# A minibinder against a DinB family protein

The surface covered by the binder was mostly helical, bordered by loops and a stretch of strand. It belonged to a DinB family protein from an Ignavibacteria bacterium.

Target sequence: MAAKFRKGVKGALLDEYQNAVNDLKKNISDINETDLKIISGHKTSNKDCVSVQSVLTHVVLCGYNYMTMIDIHKGNSDSPWPKRVFFNTIKEYNSALDRMFDHTVKTFDKVAESEMYEPDPAKKILTGWGQLYDYEQLMEHAIVHISRHRRQIQKFIQDRK

The starting minibinder had 69 residues and could not be placed reliably on the target.

Starting sequence: MEKLIAEIIKLIRKLLKNPKGKKEAIRLKLEFRSILEDNKGDEDKLEKLLIEIIKKLKKLWKEVKKEDN

In silico complex, binder last:
């Protein structure tokens, strides 16, 4: 029984992000620790995504990066950018993913439902990849991003057969 | 292709204004974004997947307009 039904657009997006985190954790639950570090991506545009380990580190890092973007946008210009951290076990990555999601919830506790949508480009976040996002769009990006990397990990595992 | 995308955007906007369908509309919006990212360069597959999204959105809209809740 999951009573994780949050209200509004903010709540629905947090619920979907939680689902995406849980799906990733399920997909990695059977990976043994020796397979975590196997180099699988030969021609990737992101050199930080060449193993299950590096993809998971990238996912955690990006999840914190999105929240720092929001903190800075809301006026906390001194909010520190997250550090890249590698772990050696799946258990540690599961914990890191849970902490990343908990941090996301705490960040969005400071965001009113009315702040999620912003049609004025001048009031949006200029992302590091050159797109203008409101908070809704940034959260949607985070959800799609983690789901894409879950599929990337599935492909790495499948290609080892 | 542009017509399918424009129709999807219009349907999502209508649904997001309605509290009864908002949660499922968000799920379909996320599916739509994922389909666009995952199927660049495969126009036939993309078109089929976008048609399926339109069908889901139209079904949701019918349910939202006629539901007592």

All structures and effects on binding described here were computed, and none was measured.

Candidate 1. With N69S engineered into the binder, the target was predicted to find it an essentially unchanged partner. The substitution shortened a polar side chain in the terminal loop, and placement remained uncertain. The starting design stayed the running best.

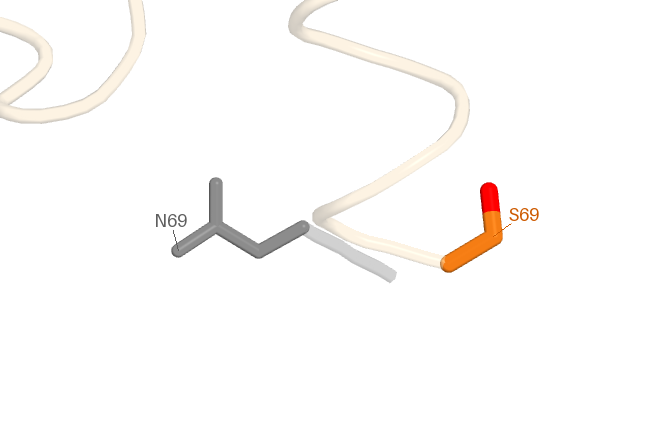
N69S, with the old binder laid onto the new pose, the old side chain gray and the new orange; target residues, blue in close-ups, are too distant to appear. Here and below, any dashes link polar atoms that lie close in one sampled model; the text counts only contacts that most of the models share.

Candidate 2. The K23H variant was modelled as a far better binder than the running best. The design now had a defined pose, with H23 of helix 2 resting against target K4 and A12 and hydrogen bonding to D15 and the R6 backbone. A compact, largely neutral ring probably suited this basic loop better than lysine did. K23H was kept.

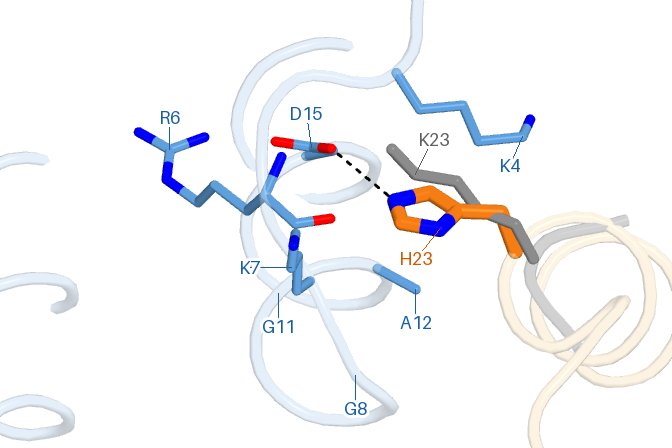
K23H beside target K4, R6, A12 and D15.

Candidate 3. Predicted binding strength for the I26W variant was far lower than for the running best. I26, in helix 2, had lain against target A12 and L13; with tryptophan, no reliable pose remained. The indole was probably too bulky for this patch, and I26 stayed.

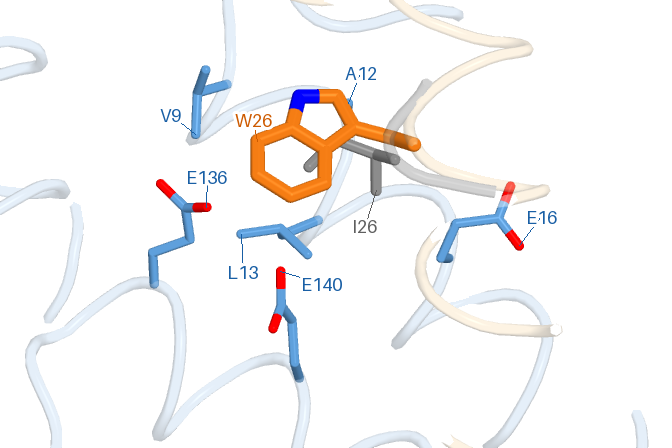
I26W beside target V9, A12 and L13.

Candidate 4. R27K and R33H on the binder brought computed binding down. In helix 2, K27 still touched target E16 but lacked arginine's salt bridge. R33 had bridged to target E140, hydrogen bonded to Y133 and lain along H141 and V144, whereas the shorter histidine reached only E140. Binder H23 gained contact with target F5. The effects could not be separated here, and neither substitution was kept.

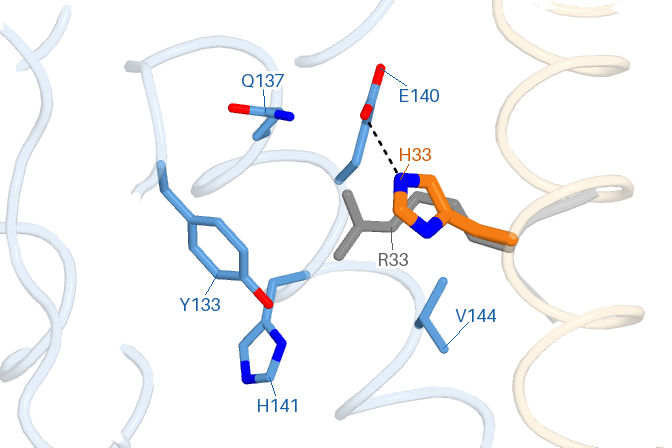
R33H beside target Y133, E140, H141 and V144.

Candidate 5. The I26T variant lost much of its predicted affinity. Its placement became uncertain as well. Threonine is branched like isoleucine, but its hydroxyl was presumably a poor match for nonpolar A12 and L13 of the target. The running best stood.

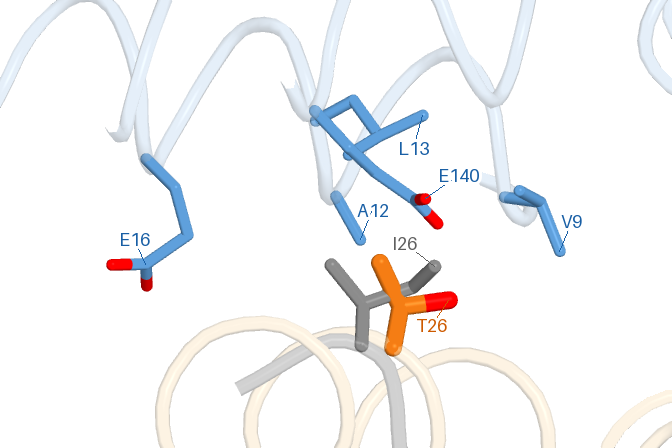
I26T beside target V9, A12 and L13.

Candidate 6. With R13S and H23Y, the binder was expected to be a far looser partner. In helix 1, S13 gave up arginine's contact with target Y117 and salt bridge to E136, while binder L16 left target V9. Y23 still met target A12 and D15 but lost K4 and the R6 backbone hydrogen bond. Either change could have been responsible, and both were dropped.

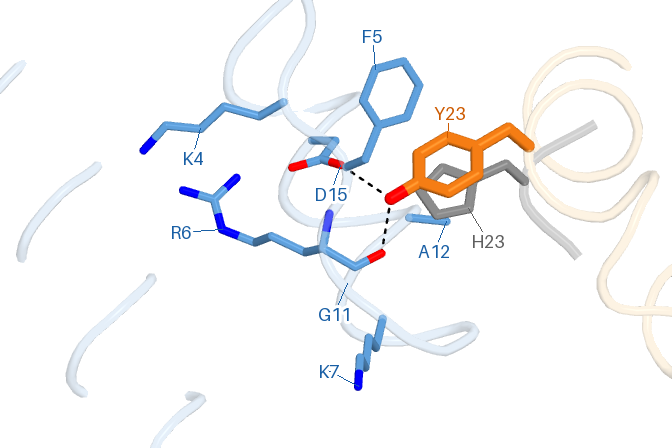
H23Y beside target R6, A12 and D15.

Candidate 7. The variant with I26V and S34E was a better binder than the running best in the predictions. V26 preserved the nonpolar contact with target A12 and L13. Further along helix 2, S34 had only grazed target V144, whereas E34 lay against it and paired with R151, a plausible source of the gain. Binder H23 also met target F5. Both substitutions were carried forward.

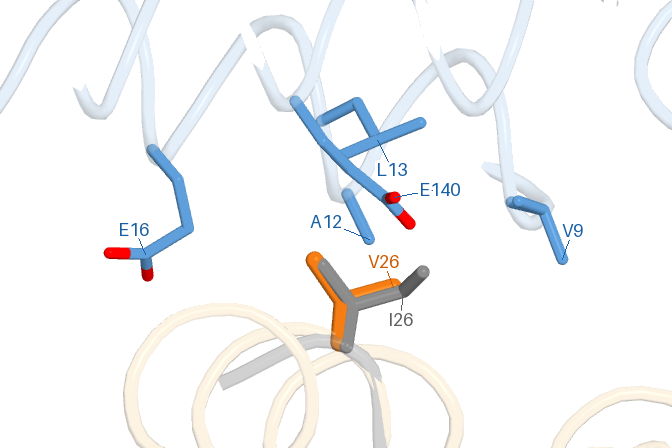
I26V beside target V9, A12 and L13.

Candidate 8. Computed binding strength with K22I and L30I was higher than for the running best. In helix 2, I22 added target V9 to the existing G8 contact, perhaps extending the hydrophobic surface buried. I30 retained target E16 and I143 but not E140, and binder R33 lost a hydrogen bond to target H141. Both were kept, their separate contributions unknown.

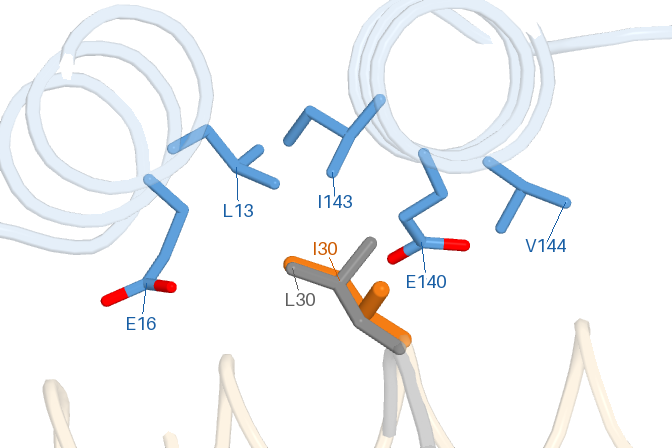
L30I beside target L13, E16, E140 and I143.

Candidate 9. H23V and R27F on the binder sent predicted binding sharply down. Neither nonpolar side chain could reproduce the hydrogen bonds from H23 to target R6 and D15, or the salt bridge from R27 to target E16. Both lacked lasting contact with the target, the pose shifted, and the pair was discarded.

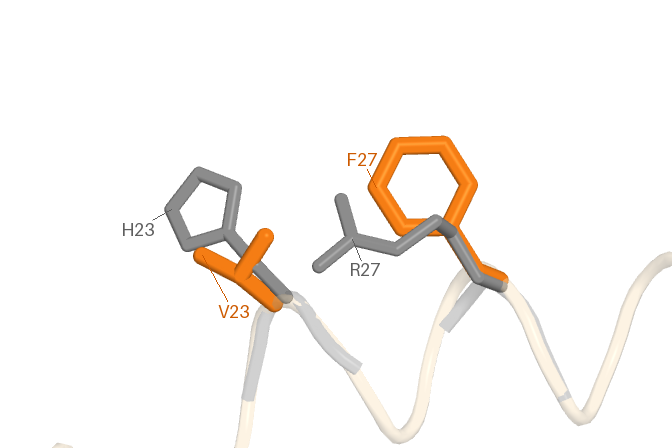
H23V and R27F, with the old binder laid onto the new pose and no target residue near enough to draw.

Candidate 10. The R27K variant roughly kept its predicted affinity. Lysine remained against target E16 without the salt bridge, which therefore seemed dispensable. This pointed to R33H as the likelier cause of the loss in candidate 4. The running best was unchanged.

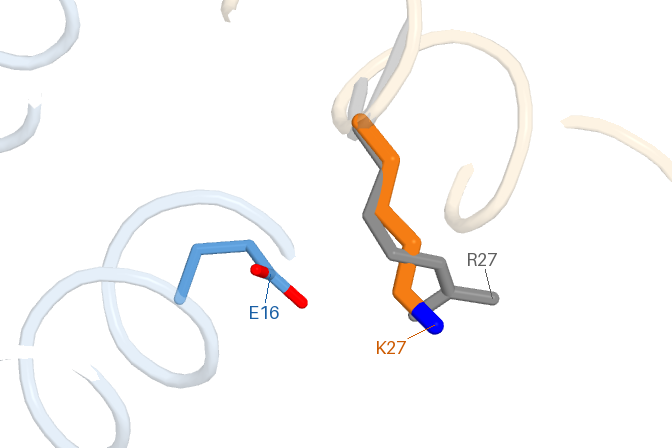
R27K beside target E16.

Candidate 11. With E37R, the target was predicted to find the binder a looser partner. E37, in helix 2, had only brushed target H141 and V144. Arginine placed a positive charge near target R148, suggesting repulsion. Binder H23 also lost its bond to the target R6 backbone, and binder I30 its contact with target E16. E37 stayed.

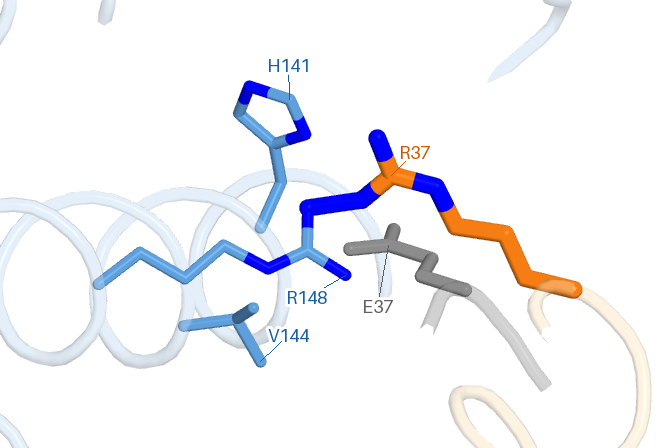
E37R beside target H141, V144 and R148.

Candidate 12. The variant with R13F and E34I was modelled as a far worse binder. F13 made no persistent contact, and I34 merely skimmed target S147 and R151. Loss of the salt bridges to target E136 and R151 probably mattered, although binder L16 also left target V9, and binder R33 lost interactions with target Y133 and H141. Neither substitution was retained.

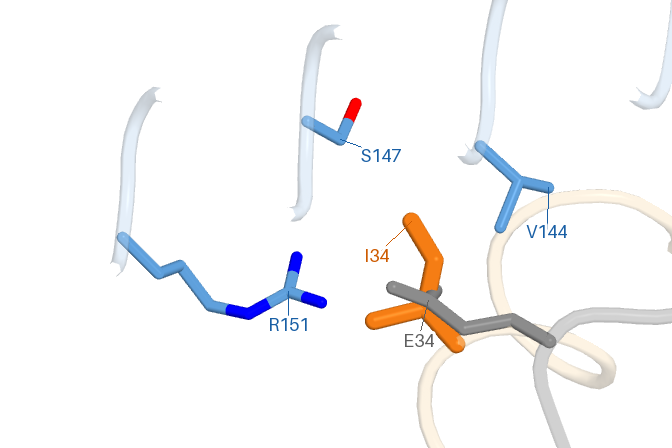
E34I beside target V144, S147 and R151.

Candidate 13. Predicted binding strength with L16Y and R27K was higher than for the running best. Y16, in helix 1, touched target V9 as leucine had, and binder V26 now reached V9 too. K27 again gave up the bridge to target E16, and binder R33 left target H141. Since R27K alone had been neutral, tyrosine probably supplied the gain, though the contacts did not clearly show how. Both were carried forward.

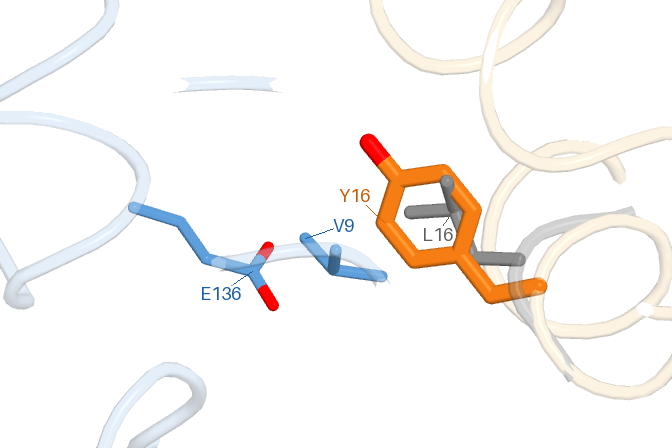
L16Y beside target V9 and E136.

Candidate 14. I22M and K29N on the binder took computed binding down. M22 preserved contact with target G8 and V9. In helix 2, neutral N29 replaced lysine's salt bridges to target E136 and E140 with a hydrogen bond to E140, a plausible cost. Binder Y16 gained contact with those acids, but binder V26 exchanged target V9 for E16, and binder I30 left target L13 and E16. The pair was dropped.

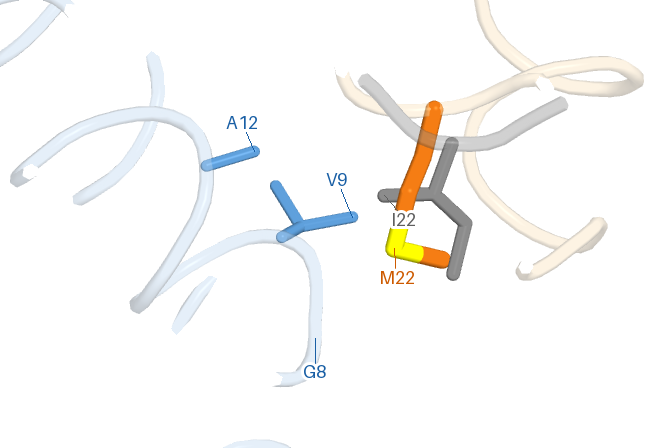
I22M beside target G8, V9 and A12.

Candidate 15. The variant with H23I and R33W lost a great deal of predicted affinity. I23 scarcely reached target K4 and A12 and could not form histidine's hydrogen bonds. W33 touched and hydrogen bonded to target E140 but lost Y133 and V144. Packing by binder V26 and I30 also thinned. Either substitution might have contributed, and neither was kept.

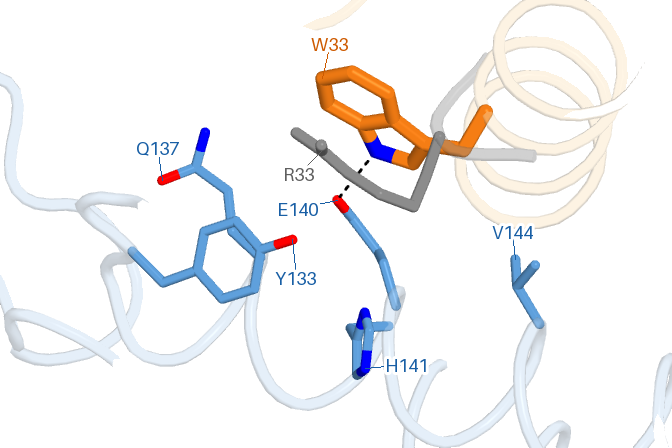
R33W beside target Y133, E140 and V144.

Candidate 16. With R33K and E34I, the binder was expected to be a looser partner. K33 paired with target E140 but lost Y133 and V144, perhaps for want of arginine's broad guanidinium group. I34 kept target V144, while the salt bridge to target R151 passed to binder D38. Binder V26 and I30 again lost some packing, and the running best stood.

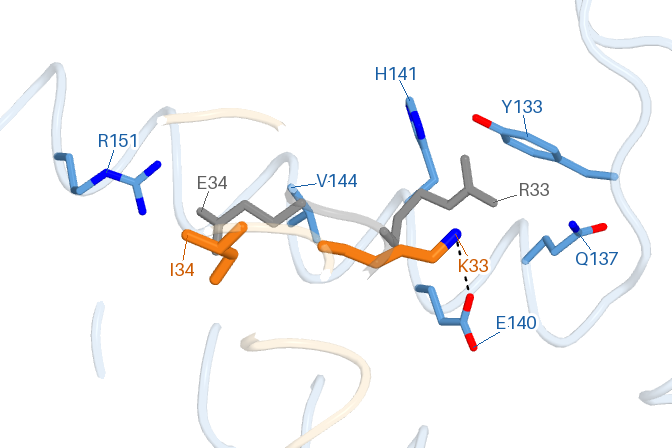
R33K and E34I beside target Y133, E140, V144 and R151.

Candidate 17. Modelled binding strength with K29R and E37M was lower than for the running best. R29 preserved the bridges to target E136 and E140. E37 had by now acquired hydrogen bonds to target Y133 and H141 and a salt bridge to R148; methionine merely rested against V144 and R148, which may explain the decline. Binder R33 gained a bridge to target E140, while binder V26 and I30 lost contacts. Both substitutions were set aside.

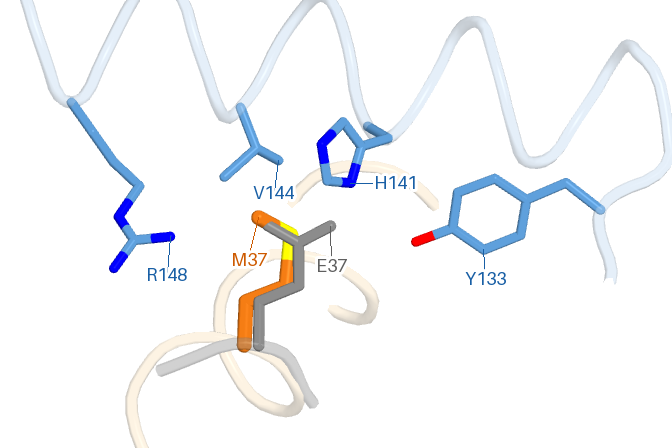
E37M beside target Y133, H141, V144 and R148.

Candidate 18. R13Q and R33G on the binder drove predicted binding far down. Q13 lost the bridge to target E136 and only grazed Y117. Glycine offered no side chain to target Y133, E140 or V144 and may also have loosened helix 2, where I30 and E37 lost interactions. Neither change was kept.

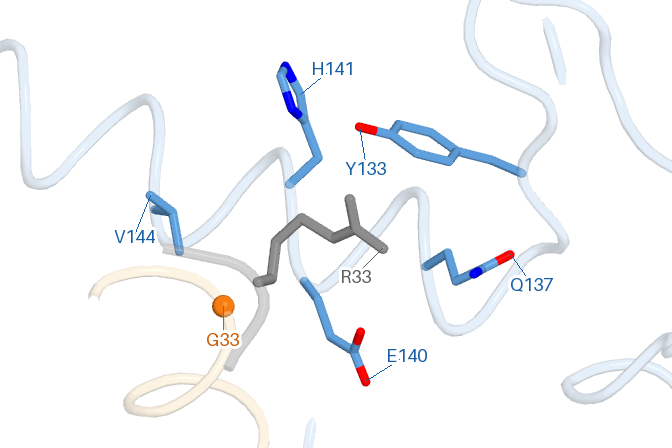
R33G beside target Y133, E140 and V144.

The best design overall was candidate 13, which carried L16Y, K22I, K23H, I26V, R27K, L30I and S34E. It was predicted to bind far better than the start, through a confidently modelled interface.

Final sequence: MEKLIAEIIKLIRKLYKNPKGIHEAVKLKIEFREILEDNKGDEDKLEKLLIEIIKKLKKLWKEVKKEDN

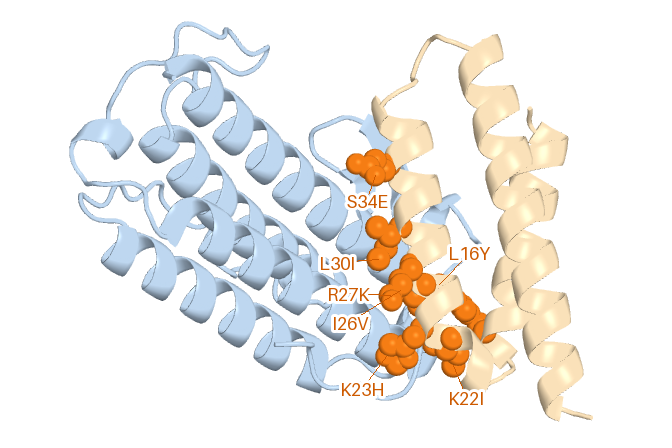
The final complex, with the target pale blue, the binder pale orange and side chains that differ from the start as orange spheres.

The predictions favored an interface carried mainly by helix 2, with binder H23 hydrogen bonding to target D15 and the R6 backbone. Beside it, they favored modest aliphatic side chains at binder positions 22, 26 and 30, assisted by Y16, over target G8, V9, A12, L13 and I143.

Elsewhere the favored chemistry was complementary charge, although much of the evidence came from paired substitutions. Binder R13, K29 and R33 faced target E136 and E140, with R33 also reaching Y133, while binder E34, E37 and the unvaried D38 faced target R148 and R151. Binder position 27 accepted lysine or arginine.

On the binder, the predictions disfavored a bulky or polar residue at 26 and a positive charge at 37, along with every combination tried that replaced R13, H23 or R33 or neutralized K29, E34 or E37.